Scientist: The target is the nitrite reductase small subunit from Gammaproteobacteria.

Target sequence: MFSRSDLLENSGVCVLVEDVQVAVFYLPNETPEVYALGNHDPIGKANVLSRGIVGDINGELVVASPLYKQHFSLVTGRCLEEADVQVPVYQVRLEGETVVVSL

Starting antibody Fv, numbered sequentially along each chain: VH: EVQLVQSGAEVKKPGSSVKVSCKASGYTFTDFDMHWVRQAPGQGLEWIGEITPEDDKTNYNQKFKDRATLTVDKSTSTAYMELSSLRSEDTAVYYCARMGFDEDLDEIQVIWGQGTLVTVSS VL: DIQMTQSPSSVSASVGDRVTITCKASQGTYLSLAWYQQKPGKSPKLLIYATDNLASGVPSRFSDSGSGTDFTLTISSLQPEDFATYFCQQQSSTPRTFGGGTKVEIK

Predicted structure:
């Protein structure tokens, strides 16, 4: 758990939860406003997804990896370019000034 | 200094096989994929395949899938490309290339071997 | 498989000229492209990765643009060291296919 003030609008931050790197994305104009994925890009093989660019492709919220620009759904973790590739999705919610991530 | 040093030029007869080596130094061998690319004389680049040294996972260009075999020896930090059933069209310079994200430089890097000329002639 | 069609196959140009090279993918969306320069007898050299990222040490006269399946490499003012063959490569899916190459020659 960490402070809501650590979030960046329309972008991600990396947090360490029980030794797992989690990319948390804050989208204040969406419902829900927060999303959590594993930080590891399994195609690029680096812990970089929190640094990716958030966007919308055909109504699906995604993050584009900074390495090879594959897009991962913020909701399902599915890679849009490679159907058999997926990243973990974690539960995340806002409780007042606290961001709560459940592995 | 990151280096990829390939084995020397080879002359082969049609129907035989060739195995090209690529010895890596200057980095942790299991951290990056190894790619193999060839270039026929006066022609363009052709992607053969890739191998992940950590788990030996391979992806091949379908054109080569039945004839190419990519392997690694982690104890010597060496990648290998074997091509069987050689024919004159396989005459080319064969390259190994380390492709991937360098965390220290925060960018994608591509490091090429010097190339290995394989000549297939009768 | 994604085929990369590169054009022109060659171009004759003078120092100071603006040179454009195109690559077209046979399919795919939101492709990540790399561009390489290769001089005779040498290994290729990465110029651009992930479509719009200039590799370290590459002069700013090199740029690219693209959307959908159509991509362009531009050399804004050709220098003597830029006479070489240029290749695109898509890196989004396997096989990681190359374009056929474009030779930039002295006019």
């Amino acid at each position: 758990m960490f402070s809501r003030s650590d979030l960046l609008e329309n972008s991600g931050v990396c947090v360490l939860v029980e030794d797992v790197q989690v990319a948390v994305f804050y989208l204040p104009n969406e419902t829900p406003e927060v999303y959590a994925l594993g930080n590891h890009d399994p195609i690029g093989k680096a812990n970089v997804l929190s640094r990716g660019i958030v966007g919308d492709i055909n109504g699906e919220l995604v993050v584009a990896s900074p390495l090879y620009k594959q897009h991962f759904s913020l909701v399902t973790g599915r890679c849009l370019e490679e159907a058999d590739v997926q990243v973990p999705v974690y539960q995340v919610r806002l409780e007042g000034e606290t961001v709560v991530v459940s592995l | 200094e990151v280096q990829l040093v390939q084995s020397g030029a080879e002359v082969k007869k049609p129907g035989s096989s060739v195995k090209v080596s690529c010895k890596a130094s200057g980095y942790t061998f299991t951290d990056f994929d190894m790619h193999w690319v060839r270039q026929a004389p006066g022609q363009g680049l052709e992607w053969i395949g890739e191998i992940t040294p950590e788990d030996d996972k391979t992806n091949y260009n379908q054109k080569f899938k039945d004839r190419a075999t990519l392997t690694v020896d982690k104890s010597t930090s060496t990648a290998y490309m074997e091509l069987s059933s050689l024919r004159s069209e396989d005459t080319a310079v064969y390259y190994c290339a380390r492709m991937g994200f360098d965390e220290d430089l925060d960018e994608i890097q591509v490091i090429w071997g010097q190339g290995t000329l394989v000549t297939v002639s009768s | 498989d994604i085929q990369m069609t590169q054009s022109p196959s060659s171009v004759s140009a003078s120092v100071g000229d603006r040179v454009t090279i195109t690559c077209k993918a046979s399919q795919g969306t939101y492709l990540s492209l790399a561009w390489y320069q290769q001089k005779p007898g040498k290994s290729p050299k990465l110029l651009i990765y992930a479509t719009d990222n200039l590799a370290s040490g590459v002069p700013s006269r090199f740029s690219d643009s693209g959307s959908g399946t159509d991509f362009t490499l531009t050399i804004s003012s050709l220098q003597p060291e830029d006479f070489a063959t240029y290749f695109c490569q898509q890196q989004s899916s396997t096989p990681r296919t190359f374009g056929g190459g474009t030779k930039v020659e002295i006019k």

All structures and binding effects discussed here are computed, not measured.

What do heavy-chain D33E and light-chain S32L do in the first round?

Colleague: They are predicted to be harmful, so the starting design remains the incumbent, our best so far. Heavy-chain Asp33 forms a salt bridge with target Lys45, while light-chain Ser32 rests against target Tyr68 and hydrogen-bonds to its backbone. The variant has no reliable pose. Losing the serine hydroxyl may matter, but the two effects cannot be separated.

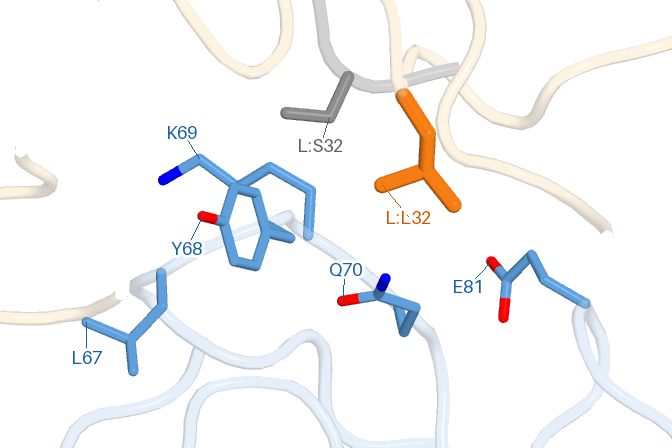
Light-chain S32L near target Tyr68 and Lys69, with the old side chain gray, the new one orange and target residues blue. The close-ups each come from a single predicted structure, whose polar contacts are dashed; the text counts only contacts that most of the models share.

Scientist: What about heavy-chain I108L alone?

Colleague: It is predicted to be harmful. Ile108, in CDR-H3, lies against target Leu67 and Tyr68, and with leucine the antibody cannot be placed confidently. Both side chains are hydrophobic and equal in size, which suggests that this patch is sensitive to where the side chain branches.

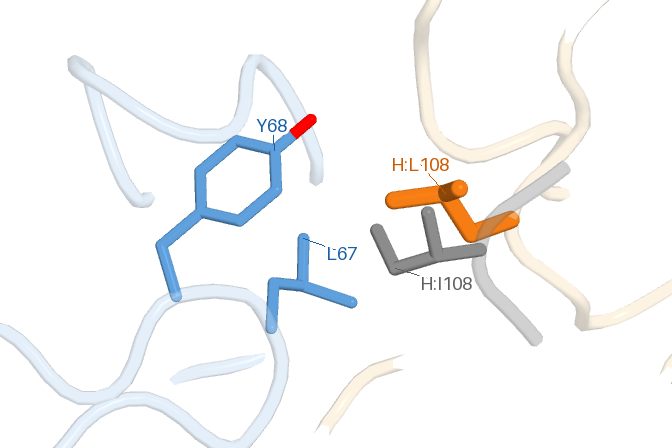
Heavy-chain I108L beside target Leu67 and Tyr68.

Scientist: How do light-chain A55Q and S93R fare?

Colleague: The pair is predicted to be helpful and joins the incumbent. Light-chain position 55 makes no lasting target contact either way. Light-chain Ser93, in CDR-L3, only grazes target Glu82, whereas arginine lies along target Glu81 and hydrogen-bonds to its backbone. A long, positive side chain plausibly suits this acidic loop, though the round does not isolate it.

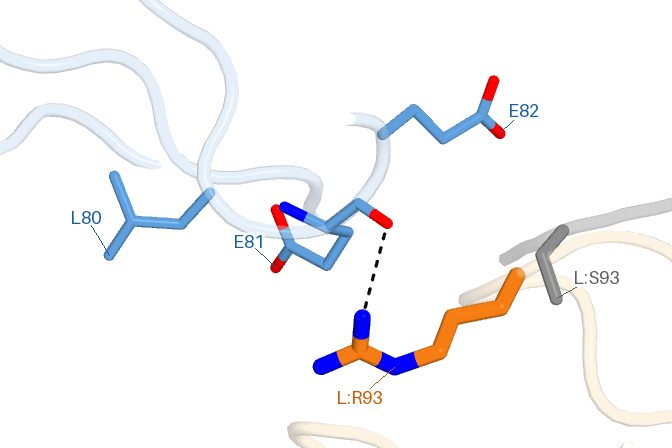
Light-chain S93R with target Leu80, Glu81 and Glu82.

Scientist: And heavy-chain K57V with light-chain S92Y?

Colleague: That combination is predicted to be very harmful. In the incumbent, heavy-chain Lys57 pairs with target Asp84, and the backbone of light-chain Ser92 hydrogen-bonds to target Gln70. Valine cannot keep the salt bridge, and tyrosine may crowd the backbone contact, but no trustworthy pose emerges to support either explanation.

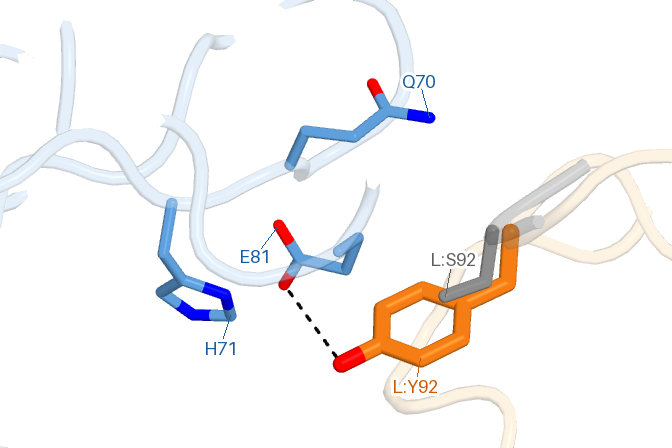
Light-chain S92Y near target Gln70, His71 and Glu81.

Scientist: What happens with heavy-chain G100Y and light-chain Y30R?

Colleague: They are predicted to be strongly harmful. Heavy-chain Gly100 just brushes target Tyr68, and light-chain Tyr30 sits against target Ile57, His71 and Glu81. The new arrangement is uncertain. There may be no room for a ring in place of glycine, or arginine's charge may be poorly accommodated beside Ile57.

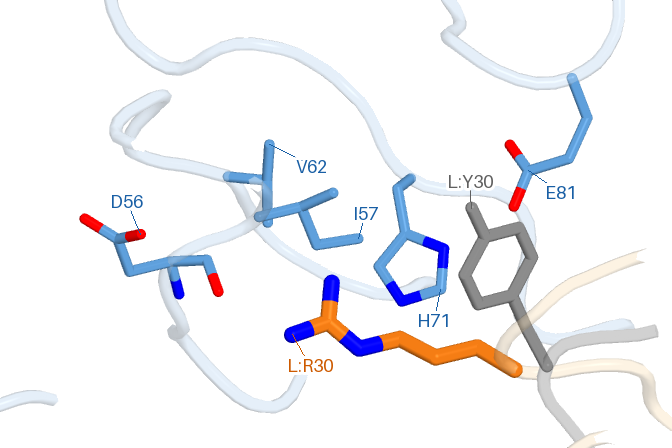
Light-chain Y30R, overlaid on the earlier pose, near target Ile57, His71 and Glu81.

Scientist: The next round combines heavy-chain T52E and I108V with light-chain Q91R. What is the result?

Colleague: The set is predicted to be harmful. Heavy-chain Glu52 turns a faint contact with target Lys45 into a salt bridge, and heavy-chain Val108 still meets target Leu67 and Tyr68. Light-chain Arg91 keeps glutamine's contacts with target Tyr68 and Gln70. Elsewhere, light-chain Ser32 gains contact with target Lys69, while light-chain Arg93 loses its hydrogen bond to target Glu81. These mixed changes do not clearly explain the decline.

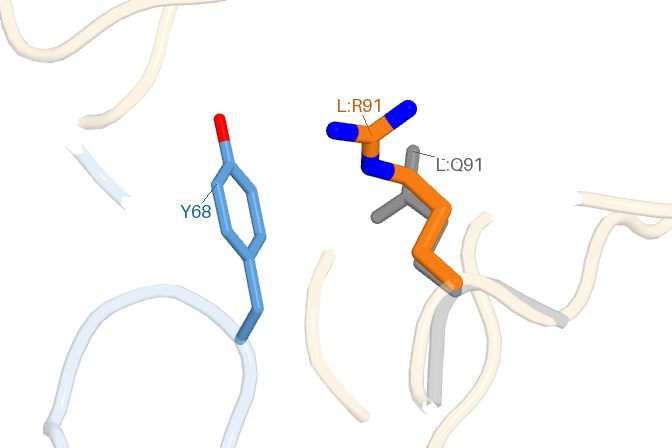
Light-chain Q91R beside target Tyr68.

Scientist: What does heavy-chain M99E do?

Colleague: This CDR-H3 substitution is predicted to be helpful and is carried forward. Methionine hardly reaches target Tyr68, but glutamate hydrogen-bonds to it, probably because a carboxylate is a good acceptor for the tyrosine hydroxyl. Other contacts appear too: heavy-chain Thr52 hydrogen-bonds to target Lys45, and light-chain Leu31 and Ala50 settle against target Lys69 and Tyr68, respectively.

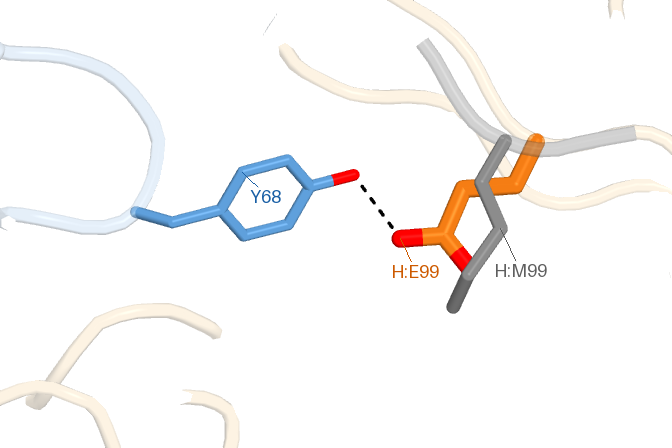
Heavy-chain M99E with target Tyr68.

Scientist: How about light-chain A50L, D52L and R93M?

Colleague: Together they are predicted to be very harmful. Light-chain Ala50 nestles against target Tyr68 and Lys69, with a backbone hydrogen bond to the latter. Light-chain Asp52 forms a salt bridge with that lysine, and light-chain Arg93 holds target Glu81. The variant lacks a dependable pose, perhaps because its hydrophobic side chains add bulk at position 50 and remove two polar interactions.

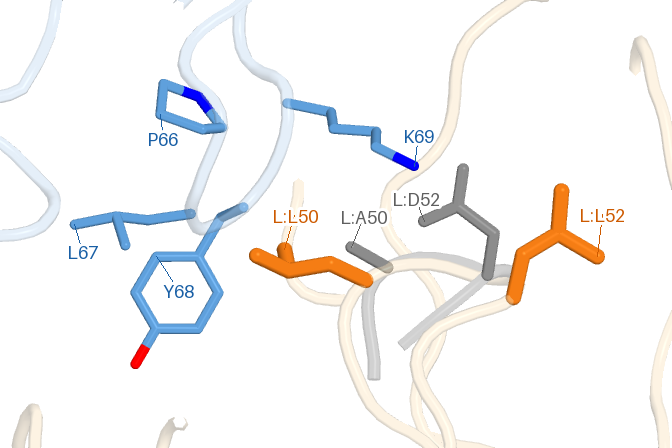
Light-chain A50L and D52L, overlaid on the earlier pose, near target Tyr68 and Lys69.

Scientist: And light-chain N53D by itself?

Colleague: It is predicted to be harmful. This CDR-L2 asparagine skims target Pro66 and Lys69, and aspartate gains a salt bridge to Lys69. However, light-chain Tyr30 loses contact with target Glu81, light-chain Leu31 with target Lys69, and light-chain Ser92 no longer bonds to target Gln70. The new charge pair seems to cost more in neighboring contacts than it returns.

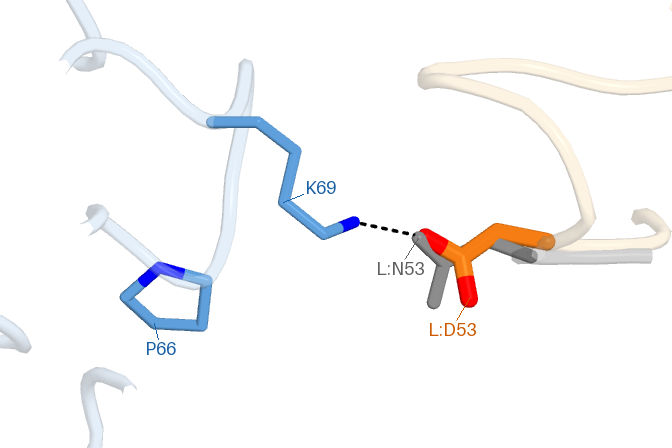
Light-chain N53D beside target Pro66 and Lys69.

Scientist: What comes of heavy-chain T52Y and T58I with light-chain Y30G?

Colleague: The trio is predicted to be helpful, giving a new incumbent. Heavy-chain Tyr52 leans on target Lys45 in place of threonine's hydrogen bond, and heavy-chain position 58 has no stable target contact before or after. Light-chain Gly30 gives up the ring's contacts with target Ile57, His71 and Glu81, and light-chain Arg96 loses its packing against target Tyr68. The contacts leave this gain unexplained.

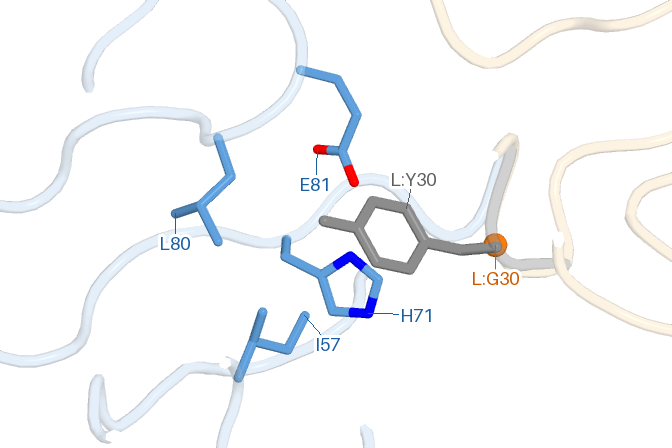
Light-chain Y30G near target Ile57, His71 and Glu81.

Scientist: Where do heavy-chain D33E and light-chain S92M and R93E lead?

Colleague: They are predicted to be severely harmful. Heavy-chain Glu33 preserves the salt bridge to target Lys45. Light-chain Met92 trades the backbone bond to target Gln70 for contact with target Glu81. Light-chain Glu93 loses arginine's hold on Glu81 and only grazes target Glu82, to which light-chain Thr94 loses its backbone bond. Repulsion between the new glutamate and this acidic loop may contribute.

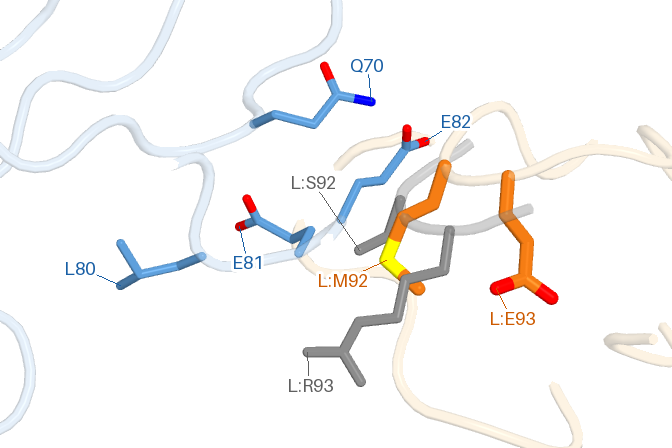
Light-chain S92M and R93E with target Gln70, Glu81 and Glu82.

Scientist: What if heavy-chain E99M and light-chain R93S restore two starting residues?

Colleague: That is predicted to be very harmful. Heavy-chain Met99 still touches target Tyr68 but loses the hydrogen bond, and light-chain Ser93 scarcely reaches target Glu81 and Glu82. Light-chain Thr94 also loses its backbone bond to Glu82. A new salt bridge from light-chain Arg96 to that glutamate apparently cannot compensate.

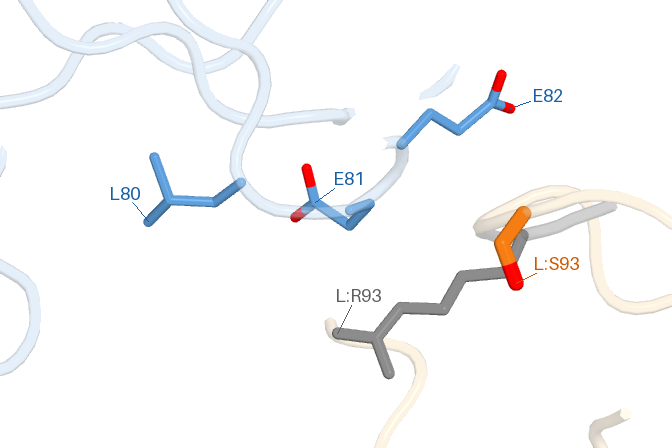
Light-chain R93S near target Leu80, Glu81 and Glu82.

Scientist: How does heavy-chain I108E fare with light-chain T94H and R96V?

Colleague: These substitutions are predicted to be strongly harmful. In the incumbent, heavy-chain Ile108 covers target Leu67 and Tyr68, light-chain Thr94 bonds to target Glu82 through both backbone and side chain, and light-chain Arg96 lightly brushes Tyr68. The variant has no convincing placement. A charge on the hydrophobic patch is one plausible cause, and losing the threonine hydroxyl is another.

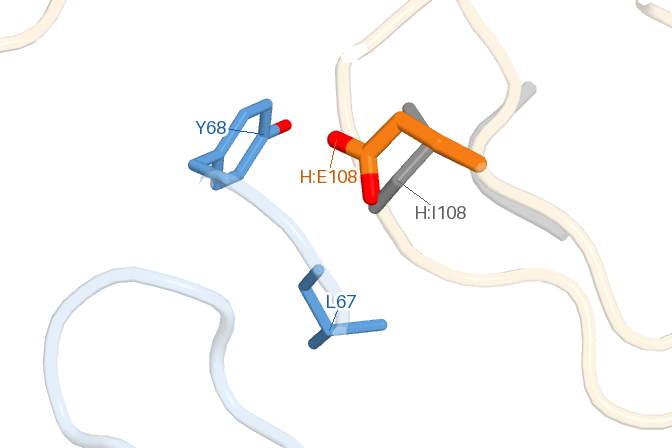
Heavy-chain I108E, overlaid on the earlier pose, beside target Leu67 and Tyr68.

Scientist: And light-chain R93S paired with heavy-chain Y52F?

Colleague: This pairing is predicted to be harmful. Heavy-chain Phe52 rests on target Lys45 as tyrosine does, while light-chain Ser93 again forfeits the packing and hydrogen bond at target Glu81. That points toward a role for arginine, and the steeper drop when R93S accompanies heavy-chain E99M fits a contribution from Glu99 too.

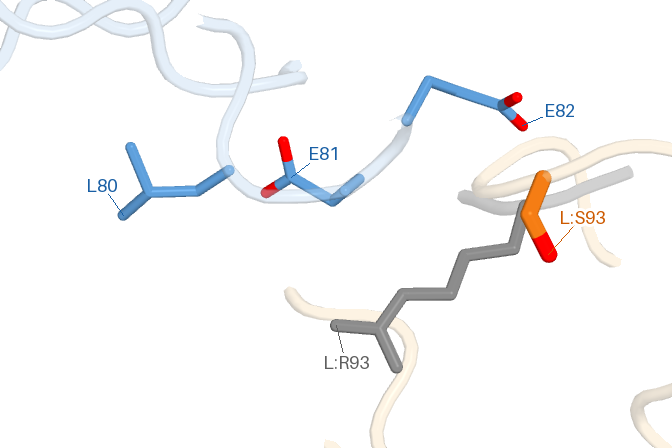
Light-chain R93S beside target Leu80, Glu81 and Glu82.

Scientist: What about heavy-chain E99Q and I108L with light-chain S32A?

Colleague: The group is predicted to be severely harmful. The incumbent surrounds target Tyr68: heavy-chain Glu99 bonds to its side chain, light-chain Ser32 bonds to its backbone, and heavy-chain Ile108 presses against it and target Leu67. The variant's pose is unreliable. Leucine is already unfavorable alone, and removing the charge and the hydroxyl may deepen the loss.

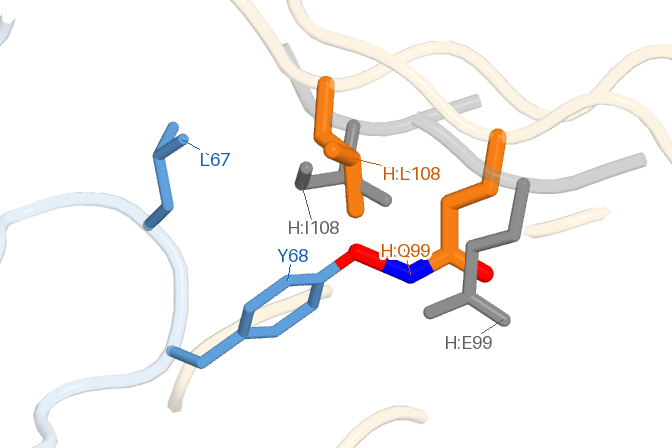
Heavy-chain I108L and E99Q with target Leu67 and Tyr68.

Scientist: What follows from heavy-chain Y52T with light-chain T29I and G30Y?

Colleague: The combination is predicted to be helpful and becomes the incumbent. Heavy-chain Thr52 exchanges packing on target Lys45 for a hydrogen bond. In CDR-L1, light-chain position 29 has no persistent target contact either way, but Tyr30 now lies against target Lys69 and His71, where glycine offers no lasting contact. Heavy-chain Glu99 loses its packing on target Tyr68 but keeps the hydrogen bond. The ring's new placement may help, though no substitution is isolated.

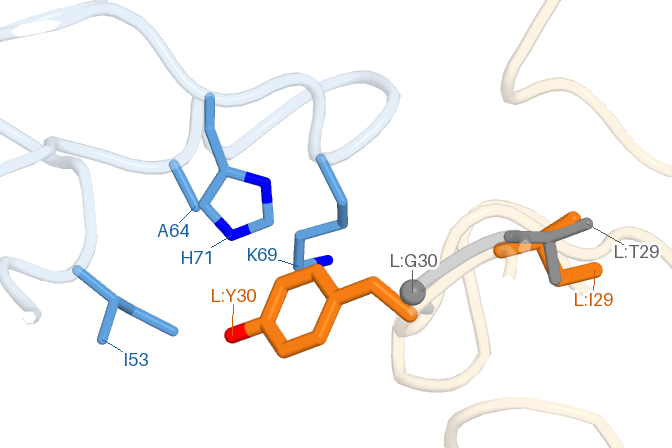
Light-chain G30Y and T29I near target Lys69 and His71.

Scientist: And light-chain Y30G, S32T and T94D?

Colleague: They are predicted to be very harmful. In the incumbent's light chain, Tyr30 meets target Lys69 and His71, Ser32 bonds to the backbone of target Tyr68, and Thr94 bonds to target Glu82. The new contacts cannot be assigned with confidence. Since an earlier incumbent tolerates Gly30, crowding by Thr32 or repulsion between Asp94 and the target glutamate may be involved.

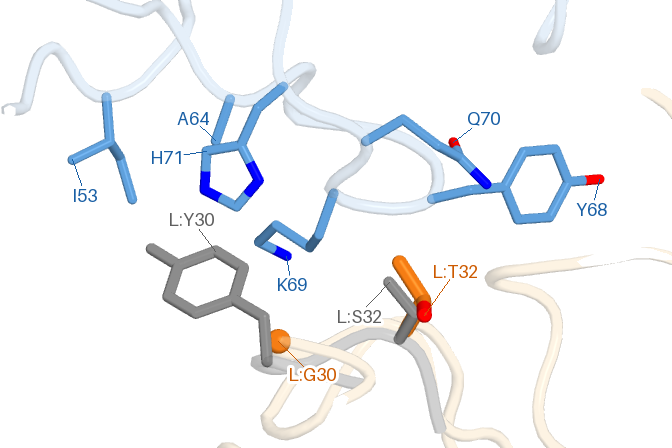
Light-chain S32T and Y30G, overlaid on the earlier pose, near target Tyr68, Lys69 and His71.

Scientist: Which design is best overall?

Colleague: It is the incumbent from round sixteen, predicted to be far better than the start, with a confidently modelled interface. It carries heavy-chain T58I and M99E and light-chain T29I, A55Q and S93R.

Final sequence: VH: EVQLVQSGAEVKKPGSSVKVSCKASGYTFTDFDMHWVRQAPGQGLEWIGEITPEDDKINYNQKFKDRATLTVDKSTSTAYMELSSLRSEDTAVYYCAREGFDEDLDEIQVIWGQGTLVTVSS VL: DIQMTQSPSSVSASVGDRVTITCKASQGIYLSLAWYQQKPGKSPKLLIYATDNLQSGVPSRFSDSGSGTDFTLTISSLQPEDFATYFCQQQSRTPRTFGGGTKVEIK

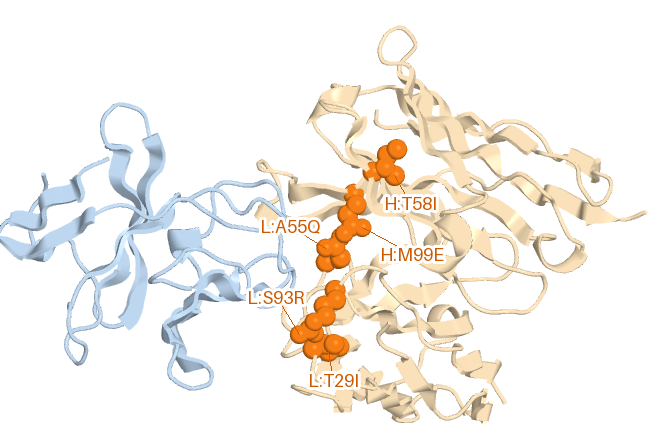
The whole final complex, with the target pale blue, the antibody pale orange and the side chains that differ from the start as orange spheres.

Scientist: What does this target want from a binder?

Colleague: The predictions favor a close fit around target Leu67 to Gln70. The heavy chain supplies a hydrogen-bond acceptor at Glu99 and hydrophobic packing at Phe101 and Ile108. The light chain supplies small side chains at Ser32 and Ala50, packing at Leu31, and backbone bonds from Gln91 and Ser92. Its Tyr30 adds aromatic contact but appears dispensable in some settings.

Around that center, they favor complementary polar groups. Heavy-chain Asp33 and Thr52 meet target Lys45, heavy-chain Asp106 meets target Arg51, and light-chain Asp52 meets target Lys69. Light-chain Arg93 and Thr94 offer a long positive side chain and a hydroxyl to target Glu81 and Glu82.

They disfavor leucine at heavy-chain position 108 and an extra salt bridge that displaces neighboring contacts, as with light-chain Asp53. Less certainly, because the substitutions come in groups, they also disfavor bulk at heavy-chain position 100 or light-chain positions 32, 50 and 92, and acids at light-chain positions 93 and 94.